# Designing a nanobody against RimM

A lone tryptophan sits on a strand of this site, in a surface that mixes hydrophobic side chains with acidic and polar loops. The target is ribosome maturation factor RimM from Clostridium botulinum, and the binder is a nanobody. Every structure and outcome here comes from computational prediction, and none has been measured in an assay.

Target sequence: MEEIFKVGQIVNTHGIKGEVKVYPLTEDVNKFKKLKNVLIDGKERNIQSVKFQKDRVILKIEGIDTMNDAETYKQKYIEIFRSNAPKLEADTHYVVDLVGCMVYDSDNVELGKIFDVISTPSNDVYWIKEPKQLLIPVLKDIVLDINIDNKKIVIKPVRQWQDED

Starting nanobody: EVQLVESGGGVVQPGGSLRLSCAASGFFNAIWSRHWVRQAPGKGPEWVSSIHNWPWMRLYADSVKGRFTISRDNSKNTLYLQMNSLRPEDTALYYCARTMILWFPMHSLAMDESYSSQGTLVTVSS

Folding the sequences together gives this model.
Amino acid sequence: MEEIFKVGQIVNTHGIKGEVKVYPLTEDVNKFKKLKNVLIDGKERNIQSVKFQKDRVILKIEGIDTMNDAETYKQKYIEIFRSNAPKLEADTHYVVDLVGCMVYDSDNVELGKIFDVISTPSNDVYWIKEPKQLLIPVLKDIVLDINIDNKKIVIKPVRQWQDED
Amino acid sequence: EVQLVESGGGVVQPGGSLRLSCAASGFFNAIWSRHWVRQAPGKGPEWVSSIHNWPWMRLYADSVKGRFTISRDNSKNTLYLQMNSLRPEDTALYYCARTMILWFPMHSLAMDESYSSQGTLVTVSS
């Protein structure tokens, strides 16, 4: 089974000719101009035009031709097959593959699952929300191993990189 | 290159108030600037608050609930943190931050200087 990635979400209609307003789930919204064929409801559809308005991407999608048609697609995701995603360099991982990995320290203490990844000016951080909030700087000195296939990440024990109160 | 400019920090007595601002350059980068993170000297980073644009949600660390309010003015591309009833333990350098997008390729090694930012210092002392 080929995995499907979400690249945007239809959040509203646009105009009377079936355009849709899309909230992008990719940092580089110009990638929408390069997407020729996408999945919506598991069905392949061609993207006919792309334009940008404020904080949204405006798409004209084949087969969605009226405002009433577009209304039926609100909240639906725009997806692509994983095989159509760009090949990554070594030691690079998609954020979607990091979210949900269980984090352990090198003493095999379970710290929690990655809820999200946050970019800060100094470095990116893994955000563990439960059982206890923890931001883990994504640094060579702290993140010791990443195994996406086993959904497991190993870090230094927290006391070795963070002073406690 | 994104620039985030934090402001509004300063020295204040316990019980005082401050309002932090974070202005982001770039159209789509403003959409993604939606977290406040703080770091006290010698400590690791601490998540403070988040605002989600879709759905509209505001989240707070337990240590700041009821005292801090996050908000955002999309017309000014500016994120805010209203801080009331400040305590000495709120002393830290405060940063705004963004969520990494699901499709973003991320190196397993340390990275980043995708931002140019100094943060804004909040000092709470008598």

Numbering runs sequentially along each chain, without an antibody scheme. A script makes each variant by mutating the incumbent, the best design so far. The starting nanobody cannot be placed reliably on RimM.

Variant 1. W54E swaps a tryptophan in the binder's CDR2 loop, with no established contacts, for glutamate. Predicted binding is about the same. The placement stays uncertain, and the mutation is dropped.

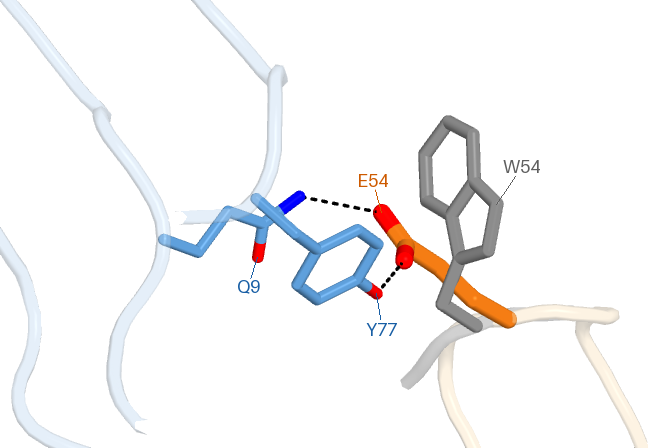
W54E near target Q9 and Y77, with the poses overlaid, the old side chain gray, the new one orange and target residues blue. These views use one predicted model apiece and draw its polar contacts as dashes; only those that persist from model to model count as bonds in the text.

Variant 2. F28R puts a positive charge in CDR1, replacing a phenylalanine with no known partner. The calculation rates it just as poorly as the start, which remains the incumbent. There is still no dependable interface to interpret.

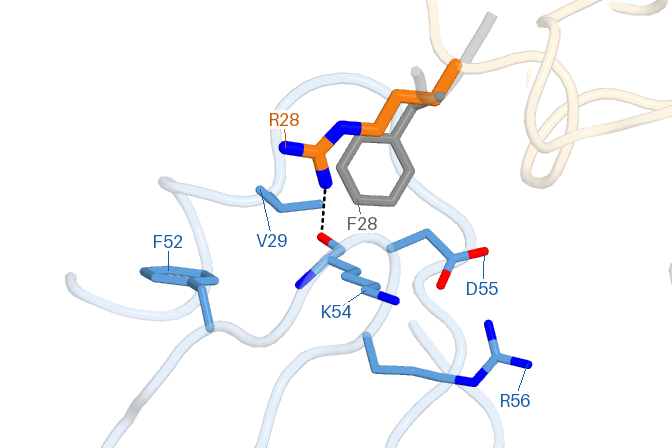
F28R beside target V29, F52, K54, D55 and R56.

Variant 3. Y115W enlarges an aromatic residue at the end of CDR3, also without defined contacts. Predicted binding is stronger, and this becomes the incumbent. The nanobody now has a credible pose, with W115 against target N123, V125 and P137. The broader ring may cover this patch well enough to settle the binder.

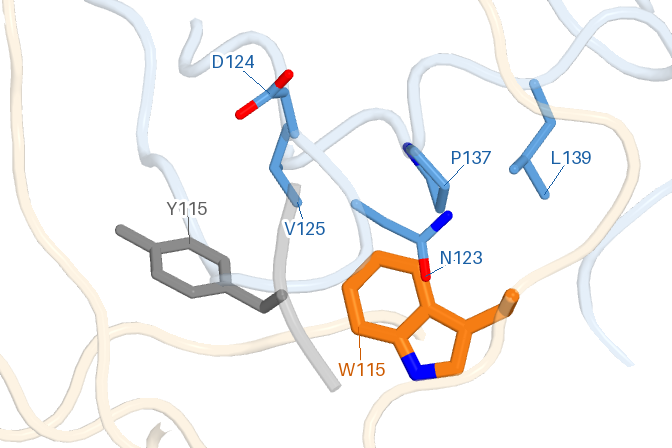
Y115W overlaid near target N123, V125, P137 and L139.

Variant 4. F28T in CDR1 comes with L102P and E113S in CDR3. Of the old residues, E113 grazes target L139 and the others have no consistent partner. The result is neutral in silico, so none is kept. The pose moves: T28 meets target D55, while P102 and S113 hydrogen-bond to the backbones of V96 and S122. Lost contacts with target V117 and S119 may offset these additions.

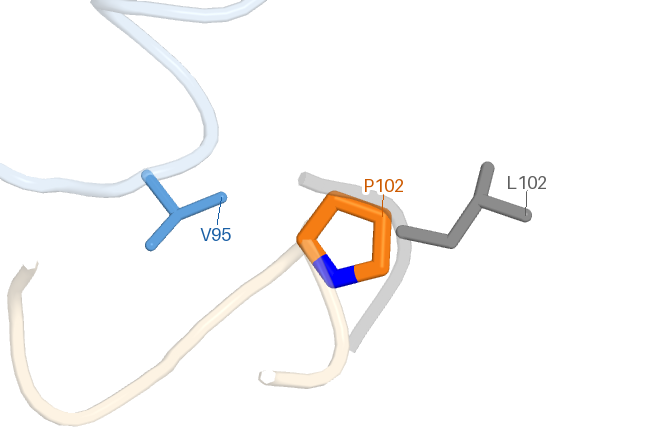
L102P overlaid beside target V95.

Variant 5. I31R changes a CDR1 residue lying against target Y23. In CDR3, W103E replaces a ring that skims target L25 and T26, and M111P a side chain resting on K140. The predicted gain is large, and all three are carried forward. R31 and E103 make only glancing contact, whereas P111 nestles against target V138, L139, K140 and I146. Proline may stiffen the loop in a useful shape, though its contribution is not isolated.

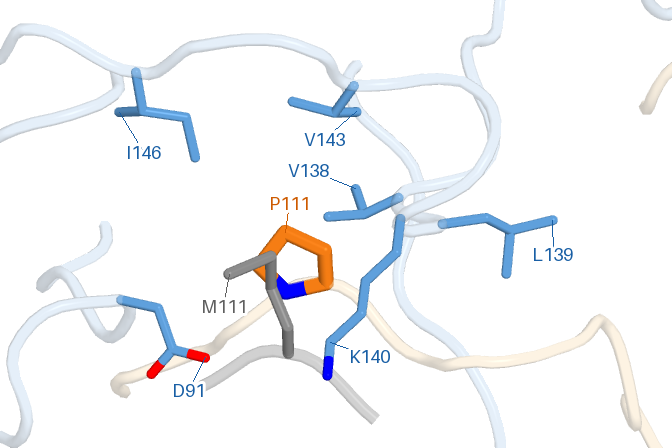
M111P overlaid among target V138, L139, K140 and I146.

Variant 6. W32Y, F104I and W115Y shrink three aromatics. W32 in CDR1 has no regular partner, F104 lies on target T26 and E27, and W115 covers N123, V125, P137 and L139. The calculation strongly disfavors the set, which is discarded. The binder no longer has a reliable position, perhaps because both CDR3 contacts lose surface at once.

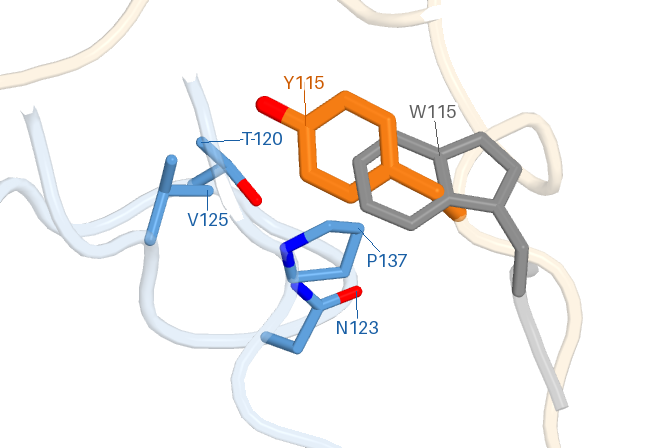
W115Y overlaid near target T120, N123, V125 and P137.

Variant 7. L109E alters a CDR3 leucine that sits among target L98, V117, D124 and V138 and pairs its backbone with H93. Predicted binding is far weaker, so leucine stays. No trustworthy pose remains. Burying a carboxylate among hydrophobic side chains and next to an aspartate is probably too costly.

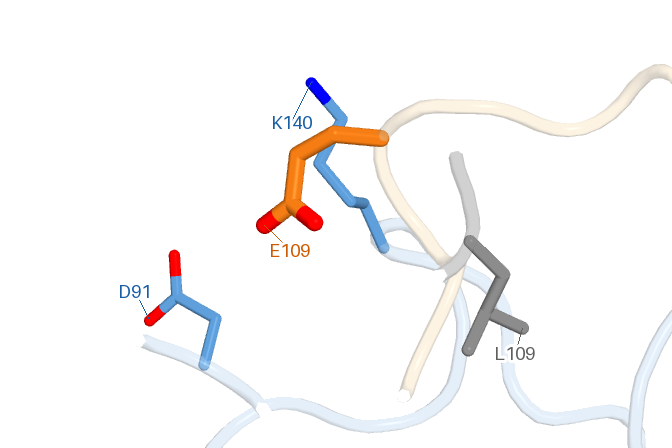
L109E overlaid with target D91 and K140.

Variant 8. W115Y alone restores tyrosine where the tryptophan meets target N123, V125, P137 and L139. There is a slight predicted loss, and W115 is retained. Tyrosine holds P137 and L139 but gives up the others, consistent with its smaller ring. This mutation alone therefore seems insufficient to explain variant 6.

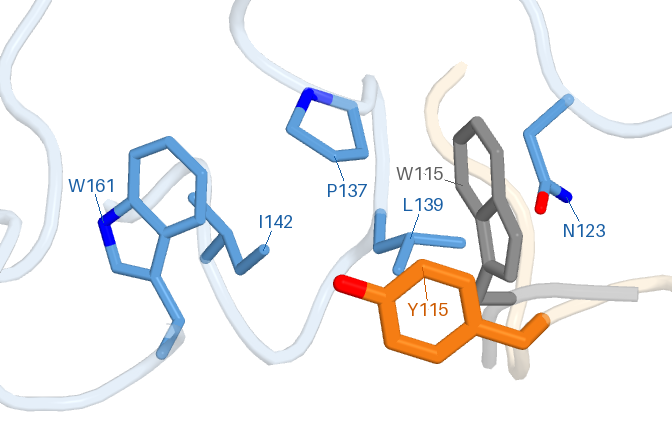
W115Y overlaid beside target N123, P137 and L139.

Variant 9. P111Y puts a large aromatic where proline contacts target V138, L139, K140 and I146. It underperforms badly in silico and is rejected. Tyrosine adds a hydrogen bond to the backbone of target V143 but leaves L139, and binder T99 slips off target D116. Extra bulk or lost rigidity may disturb the loop more than the new bond can repay.

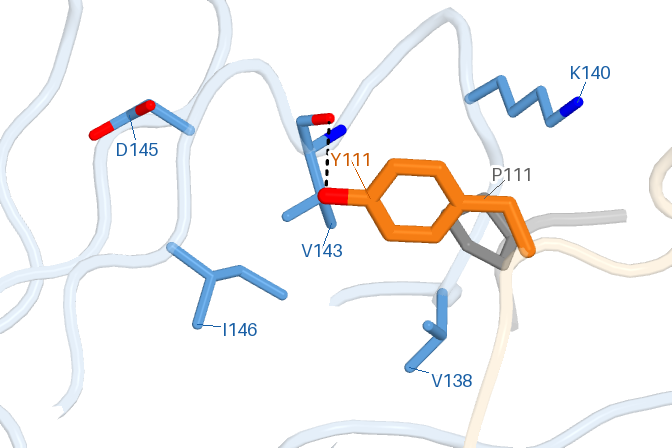
P111Y overlaid among target V138, K140, V143 and I146.

Variant 10. R31S, A110N and E113P arrive together. R31 brushes target Y23, A110 lies against D91 and T92, and E113 forms a salt bridge with K140. The combination is computed to be slightly unfavorable, and the incumbent stands. N110 keeps only T92, and proline cannot form the salt bridge. New contacts between binder W32 and target Y23 may soften these losses.

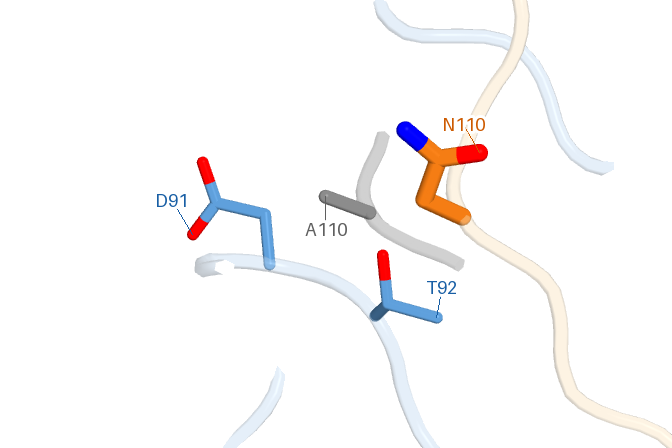
A110N next to target D91 and T92.

Variant 11. S50M changes a residue at the edge of CDR2 that just reaches target W127, while R98T and T99N alter the base of CDR3. R98 pairs with target E27 and the backbone of S119, and T99 touches D116, I118 and W127. A large predicted loss rules the set out. The pose becomes uncertain, plausibly through loss of the E27 salt bridge or crowding near W127, but the causes cannot be separated.

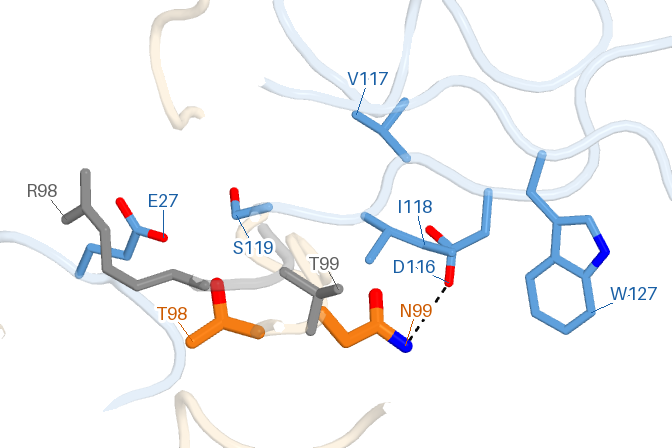
R98T and T99N with target E27, D116, I118, S119 and W127.

Variant 12. D112S and E113S remove two CDR3 charges, alongside W115Y. D112 hydrogen-bonds to target N123, E113 pairs with K140, and W115 covers the patch around P137. Predicted binding is weaker, and nothing is kept. S112 preserves backbone bonds to target V138 and K140, but the N123 hydrogen bond and the salt bridge disappear, and tyrosine covers less. Several small costs probably add up.

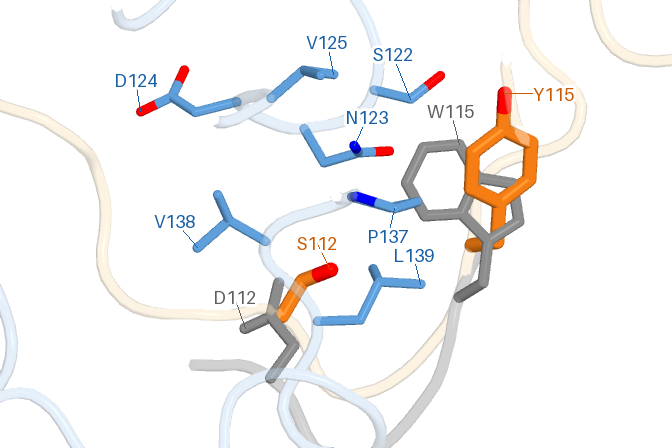
D112S and W115Y near target N123, V125, P137 and L139.

Variant 13. N29F makes a CDR1 residue aromatic where it lightly touches target P24. The prediction hardly changes, and the incumbent remains. Phenylalanine finds no lasting partner, suggesting that this position is peripheral.

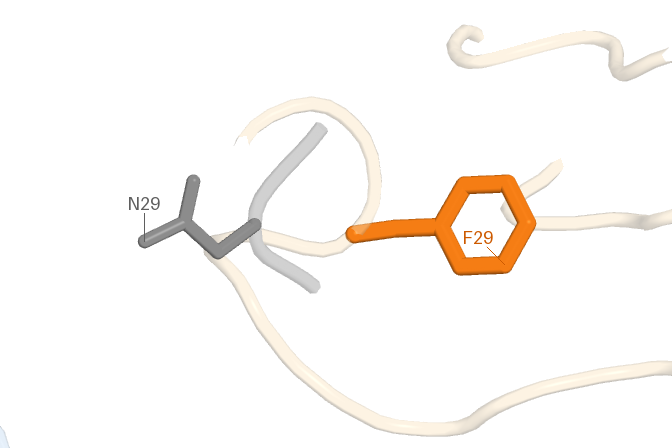
N29F overlaid, with no target residue near enough to draw.

Variant 14. M106W enlarges a residue in the middle of CDR3 that contacts target F5 and Y94. It outperforms the incumbent in silico and takes its place. Tryptophan keeps those partners and adds target V7, T26, K31, F32, L35 and P86, while its backbone bonds to L25 and K31. It appears to fill a largely hydrophobic pocket that methionine only partly occupies.

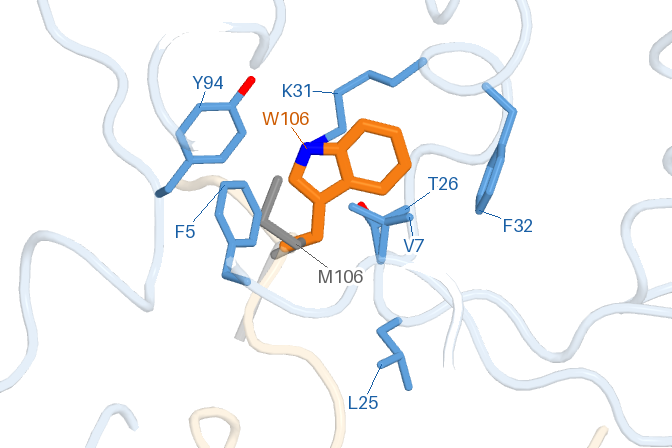
M106W overlaid among target F5, V7, L25, K31, F32 and Y94.

Variant 15. D112N neutralizes the aspartate that hydrogen-bonds to target N123, with little change in size. The mutation is computed to be unfavorable, so D112 stays. Asparagine retains the backbone bonds to target V138 and K140 but switches from N123 to the backbone of S122. The carboxylate is probably the better partner for N123.

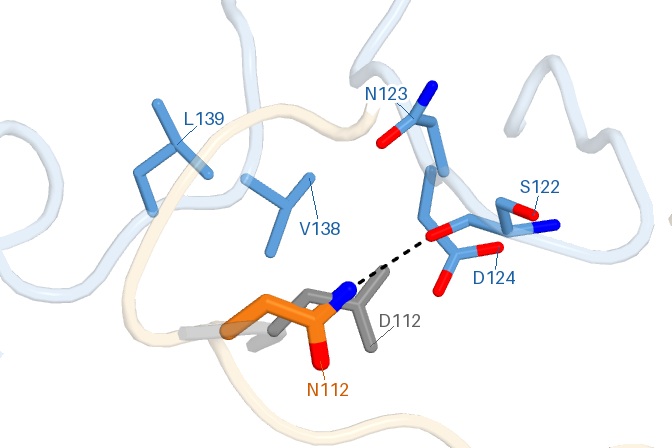
D112N beside target S122, N123 and V138.

Variant 16. H107K replaces a CDR3 histidine that lies against target E27 and V95 and hydrogen-bonds to their backbones and that of L25. Predicted binding is much weaker, and histidine is kept. The variant cannot be positioned with confidence. A flexible, charged lysine presumably fails to reproduce the compact ring's fit and bonding geometry.

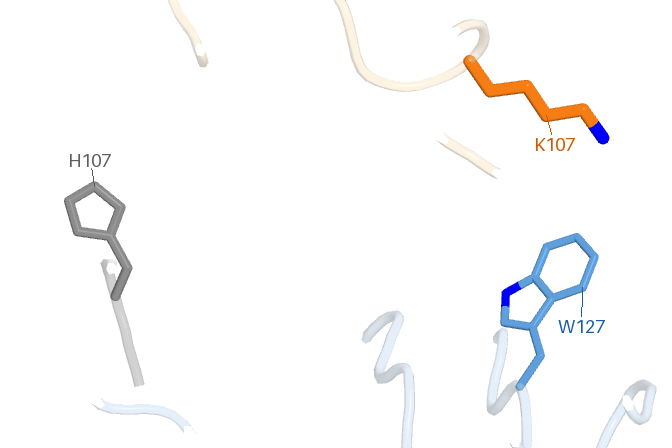
H107K overlaid with target W127.

Variant 17. M100L introduces a branched side chain early in CDR3, where methionine touches target V95, V117 and S119 and makes backbone bonds to D116 and V117. The calculation heavily disfavors it, leaving M100 in place. Despite the conservative chemistry, no reliable pose survives. This spot may need methionine's slender, flexible shape for the backbones to meet.

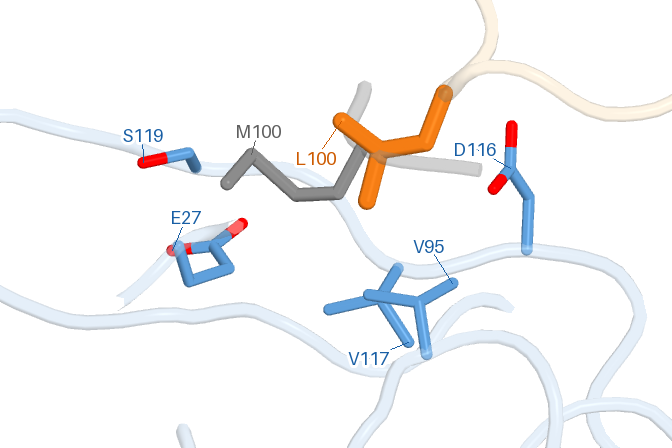
M100L among target V95, D116, V117 and S119.

Variant 18. I101R, W106M and D112F span CDR3. I101 rests on target V95, V96, V99 and D116, W106 fills the pocket by F5, and D112 bonds to N123. The predicted loss is large, and the incumbent holds. R101 reaches target F115 but leaves V95 and V96, M106 retains only F5 and Y94, and F112 loses the N123 hydrogen bond. Each could contribute.

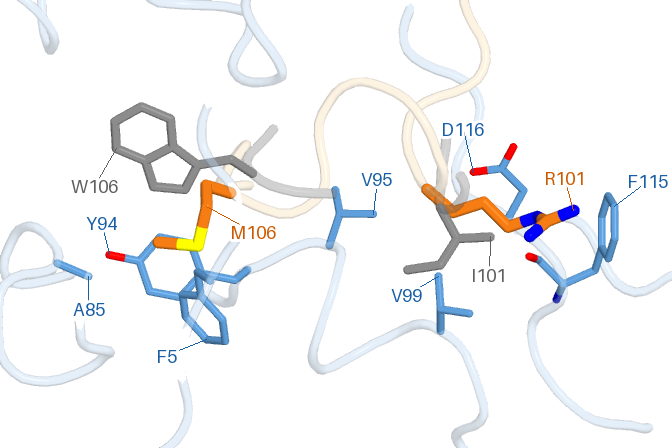
W106M and I101R with target F5, Y94, V95, V99, F115 and D116.

Variant 19. R31W accompanies W106M and P111L. R31 grazes target Y77, W106 occupies its pocket, and P111 lies along V138, L139 and K140. The trio underperforms in silico and is set aside. W31 gains target Y23 and L111 trades L139 for V143, while M106 again touches only F5 and Y94. The emptier pocket is a plausible cause, though the other mutations may matter too.

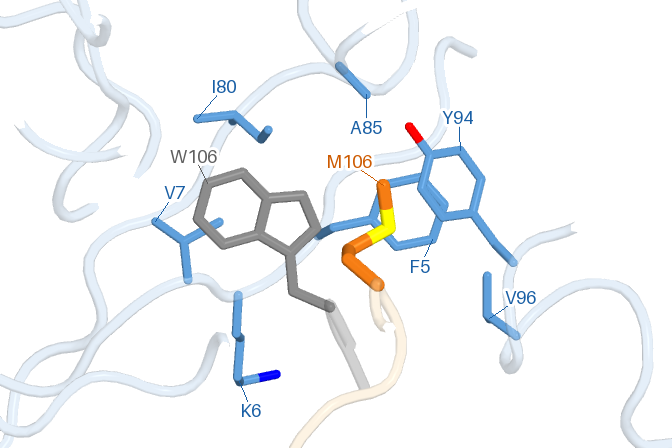
W106M near target F5, V7, I80 and Y94.

The best design is variant 14, which carries I31R, W103E, M106W, M111P and Y115W. Its interface is modelled with confidence, and its predicted binding is far stronger than that of the start.

Final nanobody: EVQLVESGGGVVQPGGSLRLSCAASGFFNARWSRHWVRQAPGKGPEWVSSIHNWPWMRLYADSVKGRFTISRDNSKNTLYLQMNSLRPEDTALYYCARTMILEFPWHSLAPDESWSSQGTLVTVSS

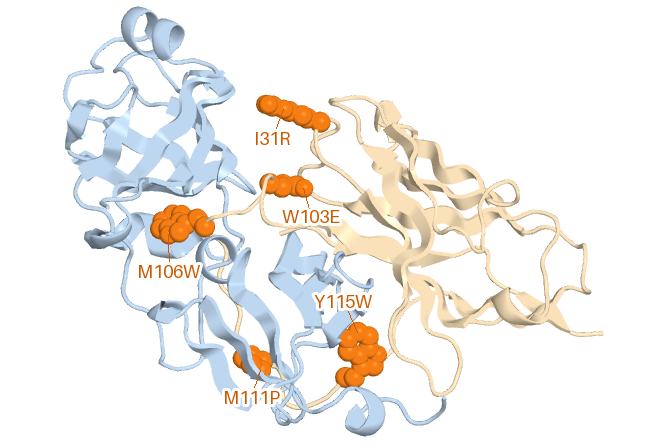
The final complex, with the target pale blue, the binder pale orange and side chains that differ from the start as orange spheres.

The predictions favor a binder whose long CDR3 spreads across RimM's hydrophobic patches and hydrogen-bonds to its backbone. They prefer tryptophan at binder position 106, in the pocket lined by target F5, F32 and Y94, and more modestly at 115, against V125 and P137. Among the residues tried, they favor unbranched methionine at 100, histidine at 107, hydrophobic leucine at 109, compact proline at 111 and aspartate at 112.

Binder I101 and F104 add hydrophobic contact, and R98 and E113 pair with target E27 and K140, although none of these is tested alone. Target W127 is covered by binder H35, W47 and T99, so the framework takes part too.

The calculations argue against an acid at binder position 109, lysine at 107, leucine at 100, a bulky ring at 111 and loss of the charge at 112. Above all, they favor preserving the fit of CDR3, where even a similar side chain or one that adds a hydrogen bond can weaken predicted binding.